# Designing a helical binder for a winged helix-turn-helix domain

The target is an ArnR1-like winged helix-turn-helix domain-containing protein from an archaeon. Domains of this family commonly bind DNA. The binder is a minibinder of 93 residues, built from helices.

The chemical problem is a mixed surface. Greasy side chains lie beside acidic ones, and a tail carrying both basic and greasy residues runs along one edge. A binder must bury the first kind, answer the charge of the second and find some use for the third. Every structure and every binding effect described here is computed; none has been measured.

Target sequence: MTNFAEKYLKDTLKAIYSFGSNLITVRRIRTYLRIKGSDRSKISLISRSLKLLERDGFLKRNGSRNPMSYKIVFLKEELTIPEIVFCIMKEKKISR

Starting binder sequence: QTALDLVKEMAATKDPAKARELIRKLIEAMPKASKFYQKVIVPLFAAGLNDKGLQAVKRANRDFLLEQVDKNAKNIDPEIARLFKQVINEPNQ

The two are predicted to dock like this:
Amino acid sequence: MTNFAEKYLKDTLKAIYSFGSNLITVRRIRTYLRIKGSDRSKISLISRSLKLLERDGFLKRNGSRNPMSYKIVFLKEELTIPEIVFCIMKEKKISR
Amino acid sequence: QTALDLVKEMAATKDPAKARELIRKLIEAMPKASKFYQKVIVPLFAAGLNDKGLQAVKRANRDFLLEQVDKNAKNIDPEIARLFKQVINEPNQ
């Protein structure tokens, strides 16, 4: 996992933890991070972060494809951002 | 006390005797944790147990820790129990 990938995972989680609602989309995260809709590389990193979170069970897709949306499947007060990042970065093999 | 709280306390302690007891309690608490939390706890357990300060606890207590996993294995997801054993058996790095 590259330093950019870890950075965007952390930033994506910061956005998720700031939301009052359970609706998670690339657009909501991009807006929170002040990333322009034309910045395809940064948007791709956000999308990858959401896919990692979904792959490891922290998010579940709502079935929407355009836009793709997710919901949180854990209690935010039980897990911290560093703990989630650590789980994704250190134990990908366990998840597979 | 939940398995999630126990693994966090294990990772934070510097006291070998306390660490050994926390690991025993953690393994006993795993069956009560949801499948999601059992999966999340394994990497946190690995990080804690492989920390420089706790590798000696792992080495000195390996057989005891494996016995605790086996004692509780019937109520832990088999893949998770296998991964706990893998972490316990992993040599020092």
């Amino acid at each position: 996992m590259t330093n950019f990938a870890e950075k965007y995972l952390k930033d994506t989680l910061k956005a998720i933890y700031s939301f009052g609602s359970n609706l998670i989309t690339v657009r909501r995260i991009r807006t929170y991070l002040r990333i322009k809709g034309s910045d395809r590389s940064k948007i791709s990193l956000i999308s990858r972060s959401l896919k990692l979170l979904e792959r490891d069970g922290f998010l579940k897709r709502n079935g929407s494809r355009n836009p793709m949306s997710y919901k949180i499947v854990f209690l935010k007060e039980e897990l911290t951002i560093p703990e989630i990042v650590f789980c994704i970065m250190k134990e990908k093999k366990i998840s597979r | 006390q939940t398995a999630l709280d126990l693994v966090k306390e294990m990772a934070a302690t510097k006291d070998p005797a306390k660490a050994r007891e926390l690991i025993r309690k953690l393994i006993e608490a795993m069956p009560k944790a949801s499948k999601f939390y059992q999966k999340v706890i394994v990497p946190l357990f690995a990080a804690g147990l492989n920390d420089k300060g706790l590798q000696a606890v792992k080495r000195a207590n390996r057989d005891f820790l494996l016995e605790q996993v086996d004692k509780n294995a019937k109520n832990i997801d088999p893949e998770i129990a296998r991964l706990f054993k893998q972490v316990i058996n992993e040599p020092n790095q």

In the starting model, binder helix 1 places Leu4 against target Glu78 and Leu79, while Lys8 forms a salt bridge with target Glu83. Helix 3 supplies most of the rest. Its Phe36 meets target Gly57, Phe58, Phe74 and Leu79, Tyr37 hydrogen-bonds to Glu78, and Pro43 and Leu44 lie on Cys87. From helix 5, Leu83 reaches target Ile94.

Each variant below is compared with the template, meaning the best design so far. For each one, try to guess the result from the heading before reading on.

## p.Phe36Asn/p.Lys39Asp

This double variant is a much poorer predicted binder, so the template is unchanged. Binder Phe36 fills a greasy patch formed by target Gly57, Phe58, Phe74 and Leu79, whereas Lys39 only grazes Arg55 and Asp56. With both mutations, the model no longer settles on a binding pose. Small, polar Asn probably cannot replace the aromatic ring, though the pair leaves the share of Asp39 open.

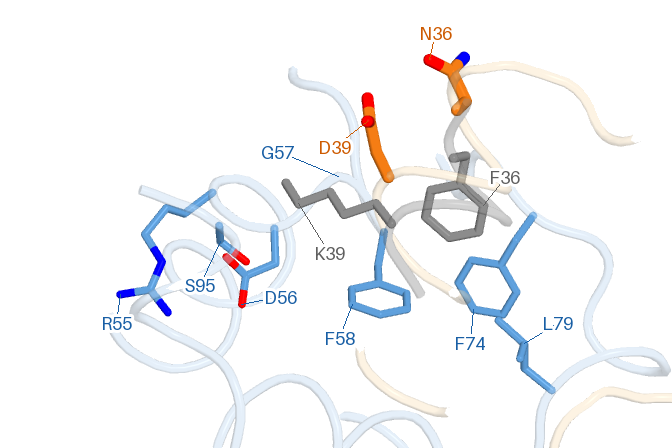
Close-up of p.Phe36Asn/p.Lys39Asp laid onto the earlier design's pose, with the old side chains gray, the new ones orange and target residues including Phe58, Phe74 and Leu79 blue. In every panel, a dashed line is a polar contact in that particular model; only those that persist from model to model count as bonds in the text.

## p.Tyr37His

For this single mutation in helix 3, computed binding goes up, and His37 enters the template. Tyr37 hydrogen-bonds to target Glu78 and lies against Leu79. His37 keeps a hydrogen bond to Glu78 but gives up the Leu79 contact. The contacts alone do not explain the gain.

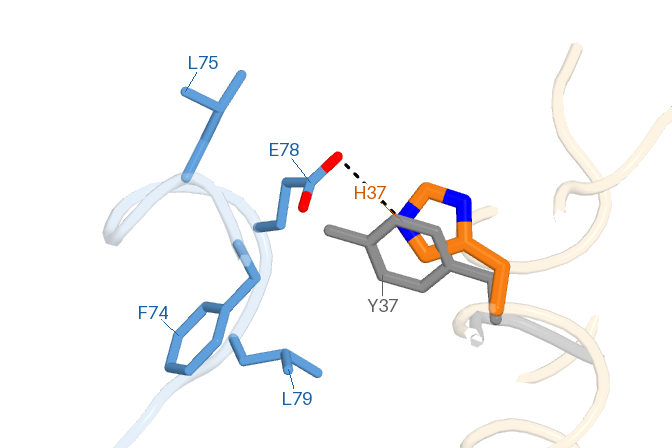
Close-up of p.Tyr37His with target Phe74, Leu75, Glu78 and Leu79.

## p.Ala33Gly/p.Gln86Arg

This pair is predicted to be strongly deleterious, and the template stays as it was. Ala33, in a loop, has no steady contact with the target, and Gln86 in helix 5 only brushes Ile94. The variant yields no dependable pose. Arg86 does add positive charge near a tail that already holds target Arg96, which may be unhelpful, but the contacts cannot settle the cause.

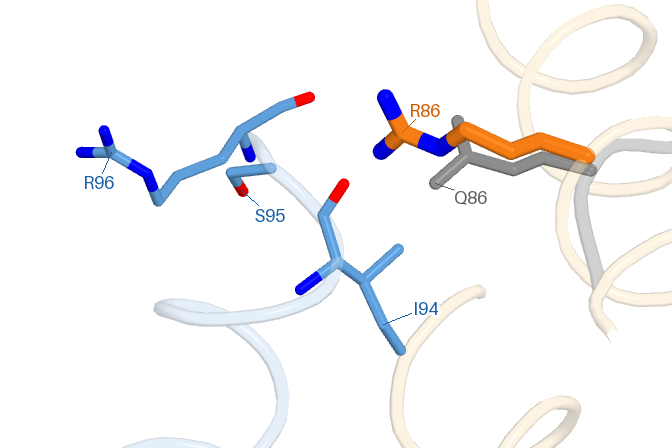
Close-up of p.Gln86Arg laid onto the earlier design's pose, with target Ile94, Ser95 and Arg96.

## p.Pro31Ala/p.Pro43Arg

Together these mutations give a much better predicted binder, and both are carried forward. Residue 31, in helix 2, has no steady target contact before or after. In helix 3, Pro43 touches only target Cys87, while Arg43 forms salt bridges with Asp56 and Glu91, hydrogen-bonds to the backbone of Asp56 and also contacts Phe58. A positive side chain plausibly suits this acidic corner.

The whole pose also shifts. Leu4 moves from target Glu78 and Leu79 to Pro82, and the backbones of Ala3 and Leu4 now hydrogen-bond to Glu83. The gain therefore belongs to the pair and cannot be assigned to Arg43 alone.

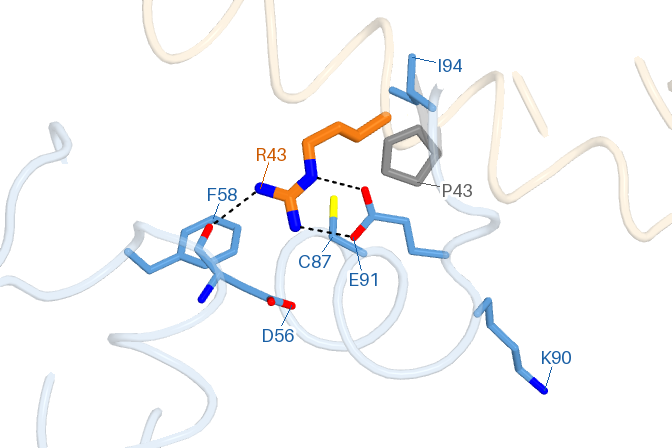
Close-up of p.Pro43Arg with target residues including Asp56, Phe58, Cys87 and Glu91.

## p.Leu4Thr/p.Ala46Ser

The double variant is expected to be a far weaker binder, and the template remains. In the shifted pose, binder Leu4 lies against target Pro82, Glu83 and Phe86, while Ala46 only skims Ile94. No reliable pose survives the change. Thr is shorter and more polar than Leu, a likely handicap beside Pro82 and Phe86, but Ser46 was not tested separately.

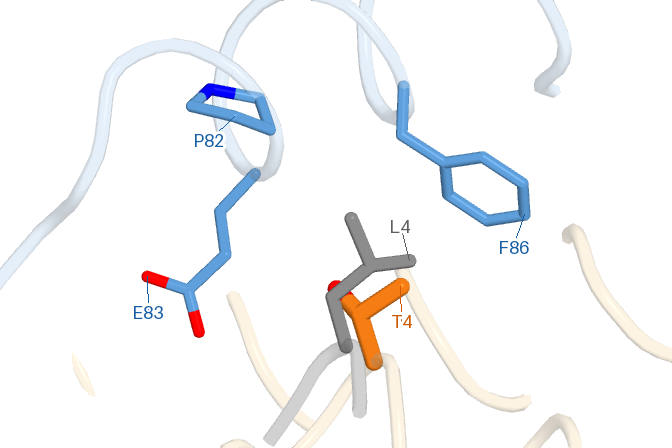
Close-up of p.Leu4Thr with target Pro82, Glu83 and Phe86.

## p.Ala3Gly/p.Ser34Tyr

This combination is expected to hurt binding badly, so neither mutation is kept. The backbone of binder Ala3 hydrogen-bonds to target Glu83. Loop residue Ser34 hydrogen-bonds to Glu78 through both its backbone and its side chain. The model finds no trustworthy placement for the variant. Tyr is much bulkier than Ser and may not fit there, although Gly3 could also contribute.

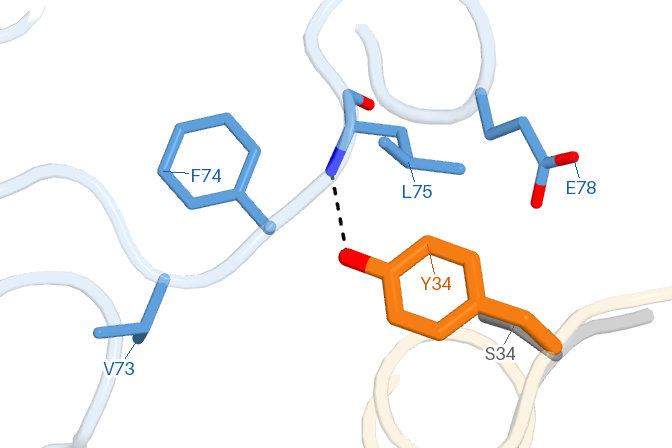
Close-up of p.Ser34Tyr with target Val73, Phe74, Leu75 and Glu78.

## p.Val42Trp/p.Leu83Gln

Computed binding goes down for this pair, and the template holds. Val42 and Leu83 make only marginal contacts, with target Ile94 and Ser95 respectively. Trp42 and Gln83 make no steady ones, and Arg43 loses its contact with Phe58. The larger aromatic ring finds no partner here, but the two mutations cannot be separated.

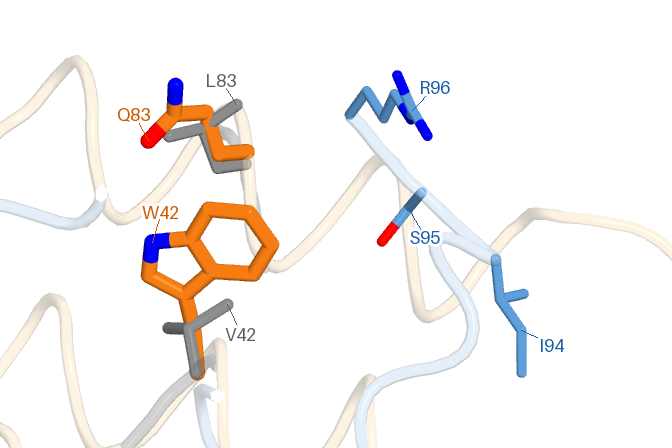
Close-up of p.Val42Trp/p.Leu83Gln with target Ile94, Ser95 and Arg96.

## p.Phe36Asn/p.Lys39Asp on the current template

Tried again on the shifted pose, this pair is once more a poorer predicted binder, and the template does not change. Phe36 now contacts target Val73 as well as Gly57, Phe58, Phe74 and Leu79; Asn36 only grazes Val73 and Phe74. Asp39 forms a new salt bridge with target Arg96, but Arg43 loses its salt bridge with Asp56. The likeliest reading is that the added charge pairing does not repay the lost greasy contact.

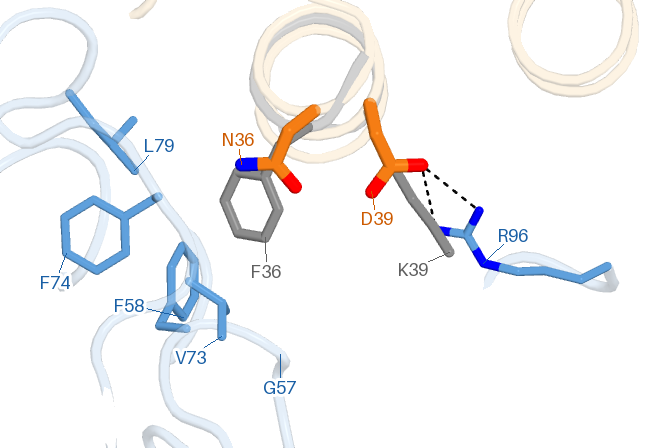
Close-up of p.Phe36Asn/p.Lys39Asp with target residues including Phe58, Phe74, Leu79 and Arg96.

## p.Ala3Asn/p.Leu4Arg

These neighboring mutations in helix 1 make a much poorer predicted binder, and the template is retained. Ala3 and Leu4 both offer backbone hydrogen bonds to target Glu83, and Leu4 also covers Pro82 and Phe86. The variant has no convincing pose. Arg4 could in principle meet the charge of Glu83, yet it is probably a poor substitute for Leu beside Pro82 and Phe86.

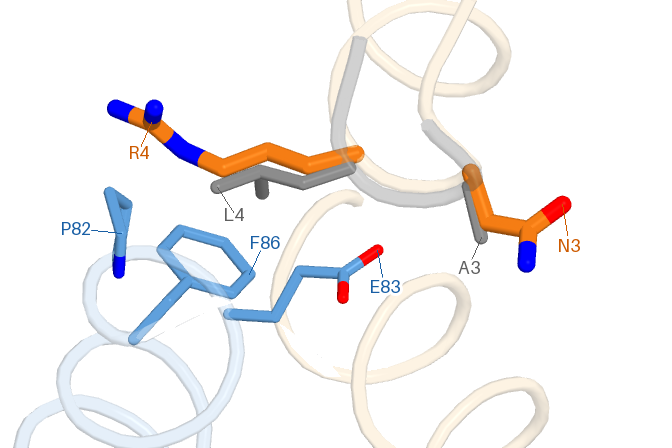
Close-up of p.Ala3Asn/p.Leu4Arg with target Pro82, Glu83 and Phe86.

## p.Phe36Thr/p.Gly48Thr

The pair is predicted to be strongly deleterious, leaving the template in place. Thr36 hydrogen-bonds through its side chain to the backbone of target Val73 and still touches Phe74, but the contacts with Gly57, Phe58 and Leu79 are gone. Residue 48 lies at the margin near Phe86 both before and after. Elsewhere, binder Asn50 loses its hydrogen bond to the backbone of Lys90. Thr is probably too small to cover the patch that Phe covers.

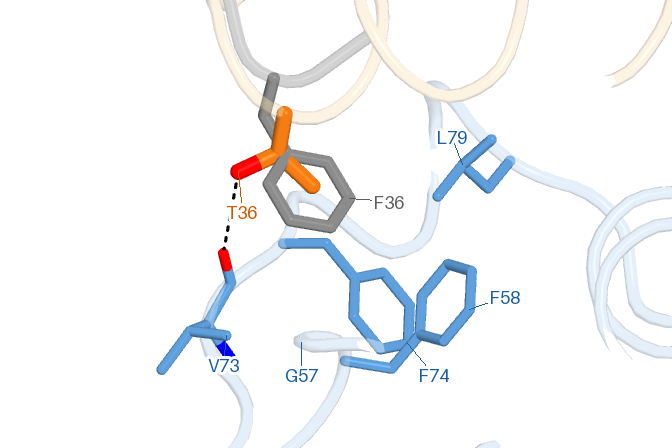
Close-up of p.Phe36Thr with target Gly57, Phe58, Val73, Phe74 and Leu79.

## p.His37Arg/p.Val69Ile

This variant is predicted to be neutral, about level with the template, which is kept. Arg37 retains the side-chain hydrogen bond to the backbone of target Glu78. It loses contact with Leu79 but gains a salt bridge with Glu83, as its positive charge allows. Residue 69, in helix 4, has no steady target contact in either form.

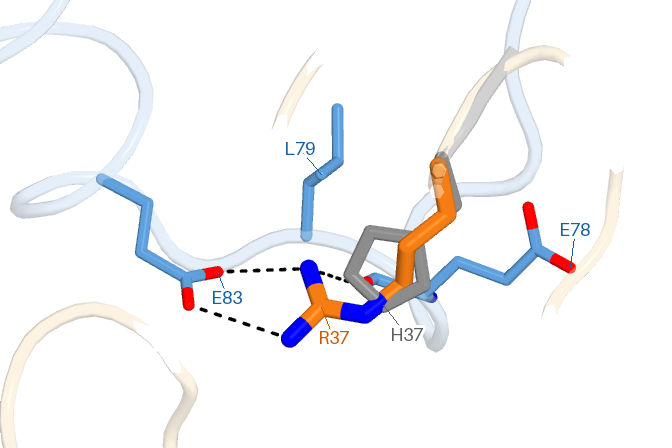
Close-up of p.His37Arg with target Glu78, Leu79 and Glu83.

## p.Ala33Asn/p.Ala46Ile

Here computed binding goes down, and the template stands. Residue 33 remains at the fringe of target Glu78. Ala46 has a slight contact with Ile94 that Ile46 loses, despite being larger and greasier. These small changes do not really account for the result.

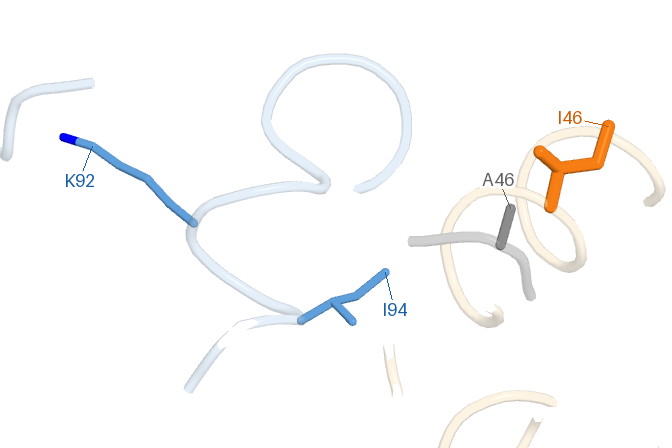
Close-up of p.Ala46Ile with target Lys92 and Ile94.

## p.Ala33Gln/p.Leu83Tyr

This pair is expected to be a weaker binder than the template, so it is set aside. Tyr83 gains contact with target Ile94, where Leu83 only skims Ser95, and Arg43 adds contact with Glu91. Gln33 stays at the edge of Glu78, as Ala33 does. The contacts look no worse, so they do not explain the drop.

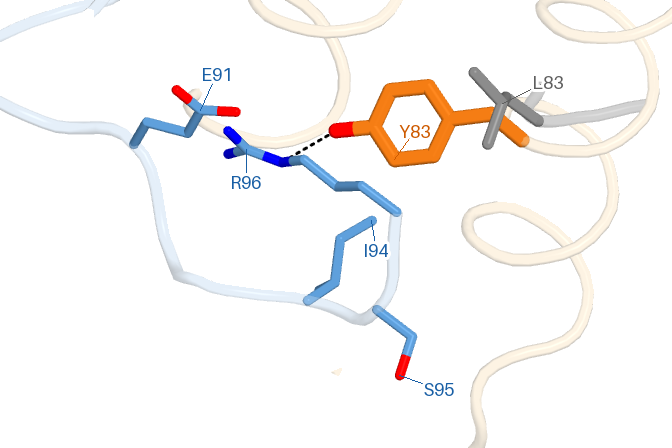
Close-up of p.Leu83Tyr with target Glu91, Ile94, Ser95 and Arg96.

## p.Leu44Ser/p.Val87Ile

The two mutations together are expected to hurt binding severely, and the template is unchanged. Leu44, in helix 3, covers target Glu83, Phe86 and Cys87; Ser44 only grazes the last two. Ile87 keeps the contact that Val87 makes with Ile94. The backbone hydrogen bonds from Ala3 and Leu4 to Glu83 also disappear. The loss of a greasy side chain at position 44 is the more likely cause, though not an isolated one.

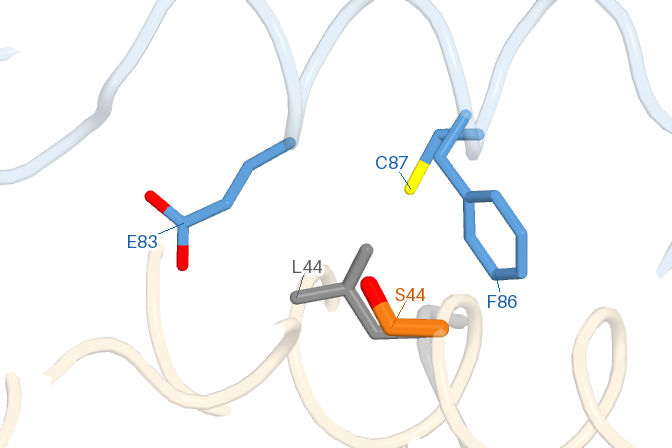
Close-up of p.Leu44Ser with target Glu83, Phe86 and Cys87.

## p.Ala33Gly/p.Lys39Glu

This double variant is a better predicted binder, and both mutations enter the template. Gly33 sits at the edge of target Glu78, just as Ala33 does. Lys39 has no steady contact, while Glu39 forms a salt bridge with target Arg96, a sensible match of opposite charges. Arg43 gives up its salt bridge with Asp56 and its contact with Cys87. The charge match may drive the gain, but Gly33 arrived with it.

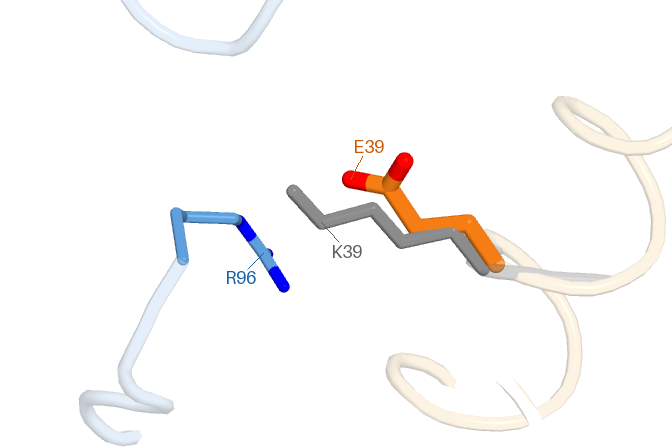
Close-up of p.Lys39Glu with target Arg96.

## p.Phe36Ser

On its own, this mutation is predicted to be strongly deleterious, and Phe36 stays in the template. Ser36 hydrogen-bonds through its side chain to the backbone of target Val73, but all the contacts of the ring with Gly57, Phe58, Val73, Phe74 and Leu79 vanish. The Glu39 salt bridge with Arg96 is lost too. One polar contact apparently cannot pay for the missing aromatic surface.

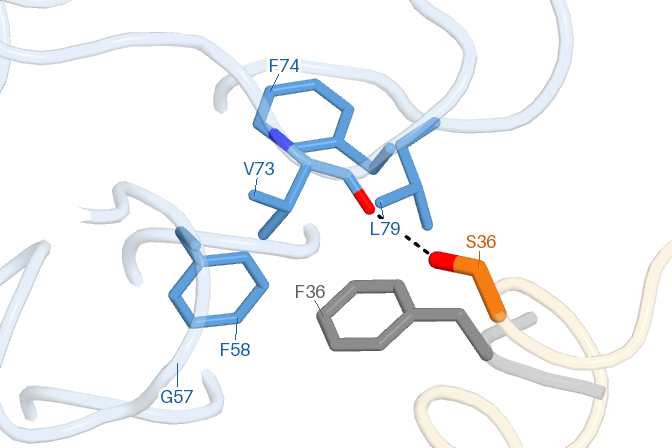
Close-up of p.Phe36Ser with target Gly57, Phe58, Val73, Phe74 and Leu79.

## p.Leu4Phe/p.Val87Gln

The pair makes a far poorer predicted binder, and the template remains. Phe4 reproduces every contact of Leu4, including the backbone hydrogen bond to target Glu83. Gln87, by contrast, loses Ile94. Ala46 also leaves Ile94, Asn50 leaves Lys92, and the Glu39 salt bridge with Arg96 breaks. Polar Gln may suit Ile94 poorly, but a cost from the larger Phe4 cannot be excluded.

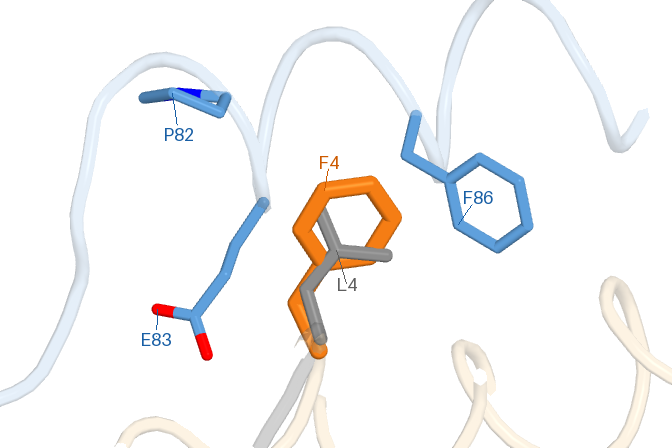
Close-up of p.Leu4Phe with target Pro82, Glu83 and Phe86.

## p.His37Ile

This single mutation is predicted to be neutral, so the template keeps His37. Ile37 still lies against target Glu78 and Leu79 but cannot make the side-chain hydrogen bond to the backbone of Glu78. Ser34 loses its hydrogen bonds to Glu78 as well, while Arg43 regains a salt bridge with Asp56. Those exchanges may roughly balance.

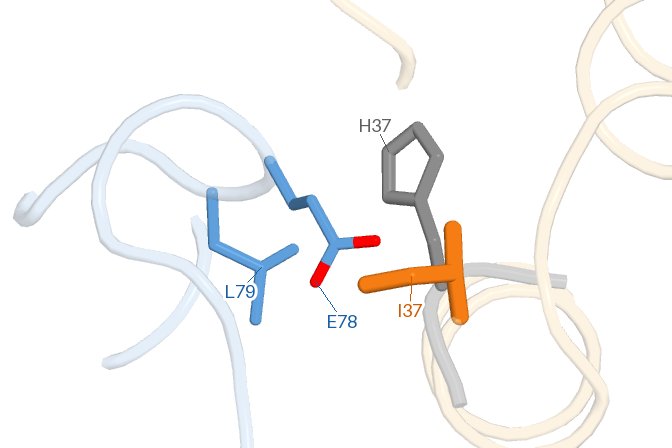
Close-up of p.His37Ile with target Glu78 and Leu79.

## p.Ser34Asp/p.Gly48Ser

This variant is expected to be a much weaker binder, and the template is not replaced. Ser34 hydrogen-bonds to target Glu78 through backbone and side chain; Asp34 instead puts a negative charge close to that negative residue. Repulsion is a reasonable inference. Residue 48 stays at the margin of Phe86, and its effect is not isolated.

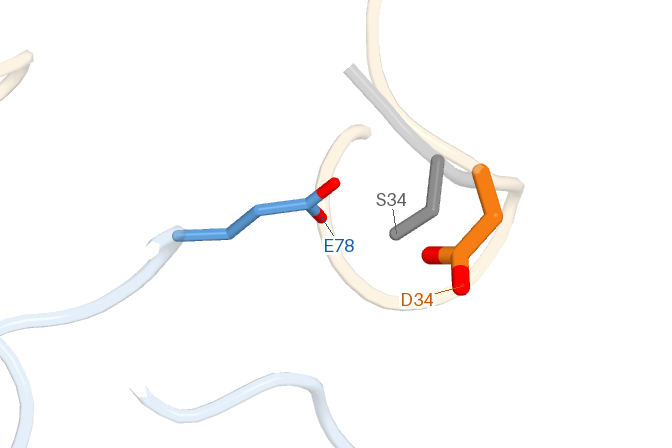
Close-up of p.Ser34Asp with target Glu78.

## The best design

The best predicted binder is the p.Ala33Gly/p.Lys39Glu variant. Relative to the start it carries p.Pro31Ala/p.Ala33Gly/p.Tyr37His/p.Lys39Glu/p.Pro43Arg, and its computed binding is far better.

Final binder sequence: QTALDLVKEMAATKDPAKARELIRKLIEAMAKGSKFHQEVIVRLFAAGLNDKGLQAVKRANRDFLLEQVDKNAKNIDPEIARLFKQVINEPNQ

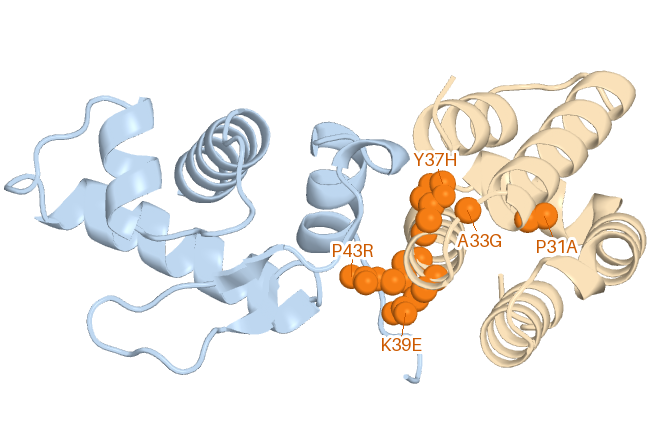
The whole final complex, with the target pale blue, the binder pale orange and the side chains that differ from the start shown as orange spheres.

## What this target wants from a binder

The predictions favor a greasy core. Phe36 is its clearest element: Ser alone is strongly deleterious, and Asn and Thr fail in pairs. A large aromatic side chain suits target Gly57, Phe58, Val73, Phe74 and Leu79, and a small polar one should be avoided. Leu4 and Leu44 cover Pro82, Phe86 and Cys87 between them. Polar replacements there fare badly, though always alongside a second mutation. Phe4 keeps the contacts, but its pair also fails, so Leu is the safer choice.

Around that core, charge should be matched. Arg43 suits target Asp56 and Glu91, and Glu39 suits Arg96, although each arrived with a partner mutation. Near Glu78, a small, neutral, hydrogen-bonding Ser34 is favored over bulky Tyr or acidic Asp, again on evidence from pairs.

Position 37 is more forgiving. His is predicted to beat Tyr, while Arg, tested with a second mutation, and Ile come out level with His. No single contact there seems essential.

Along the tail, Ala46 and Val87 touch Ile94 in the best model. No change tested at positions 42, 46, 83, 86 or 87 accompanies a gain, but all were made in pairs, so the advice to leave them alone is tentative.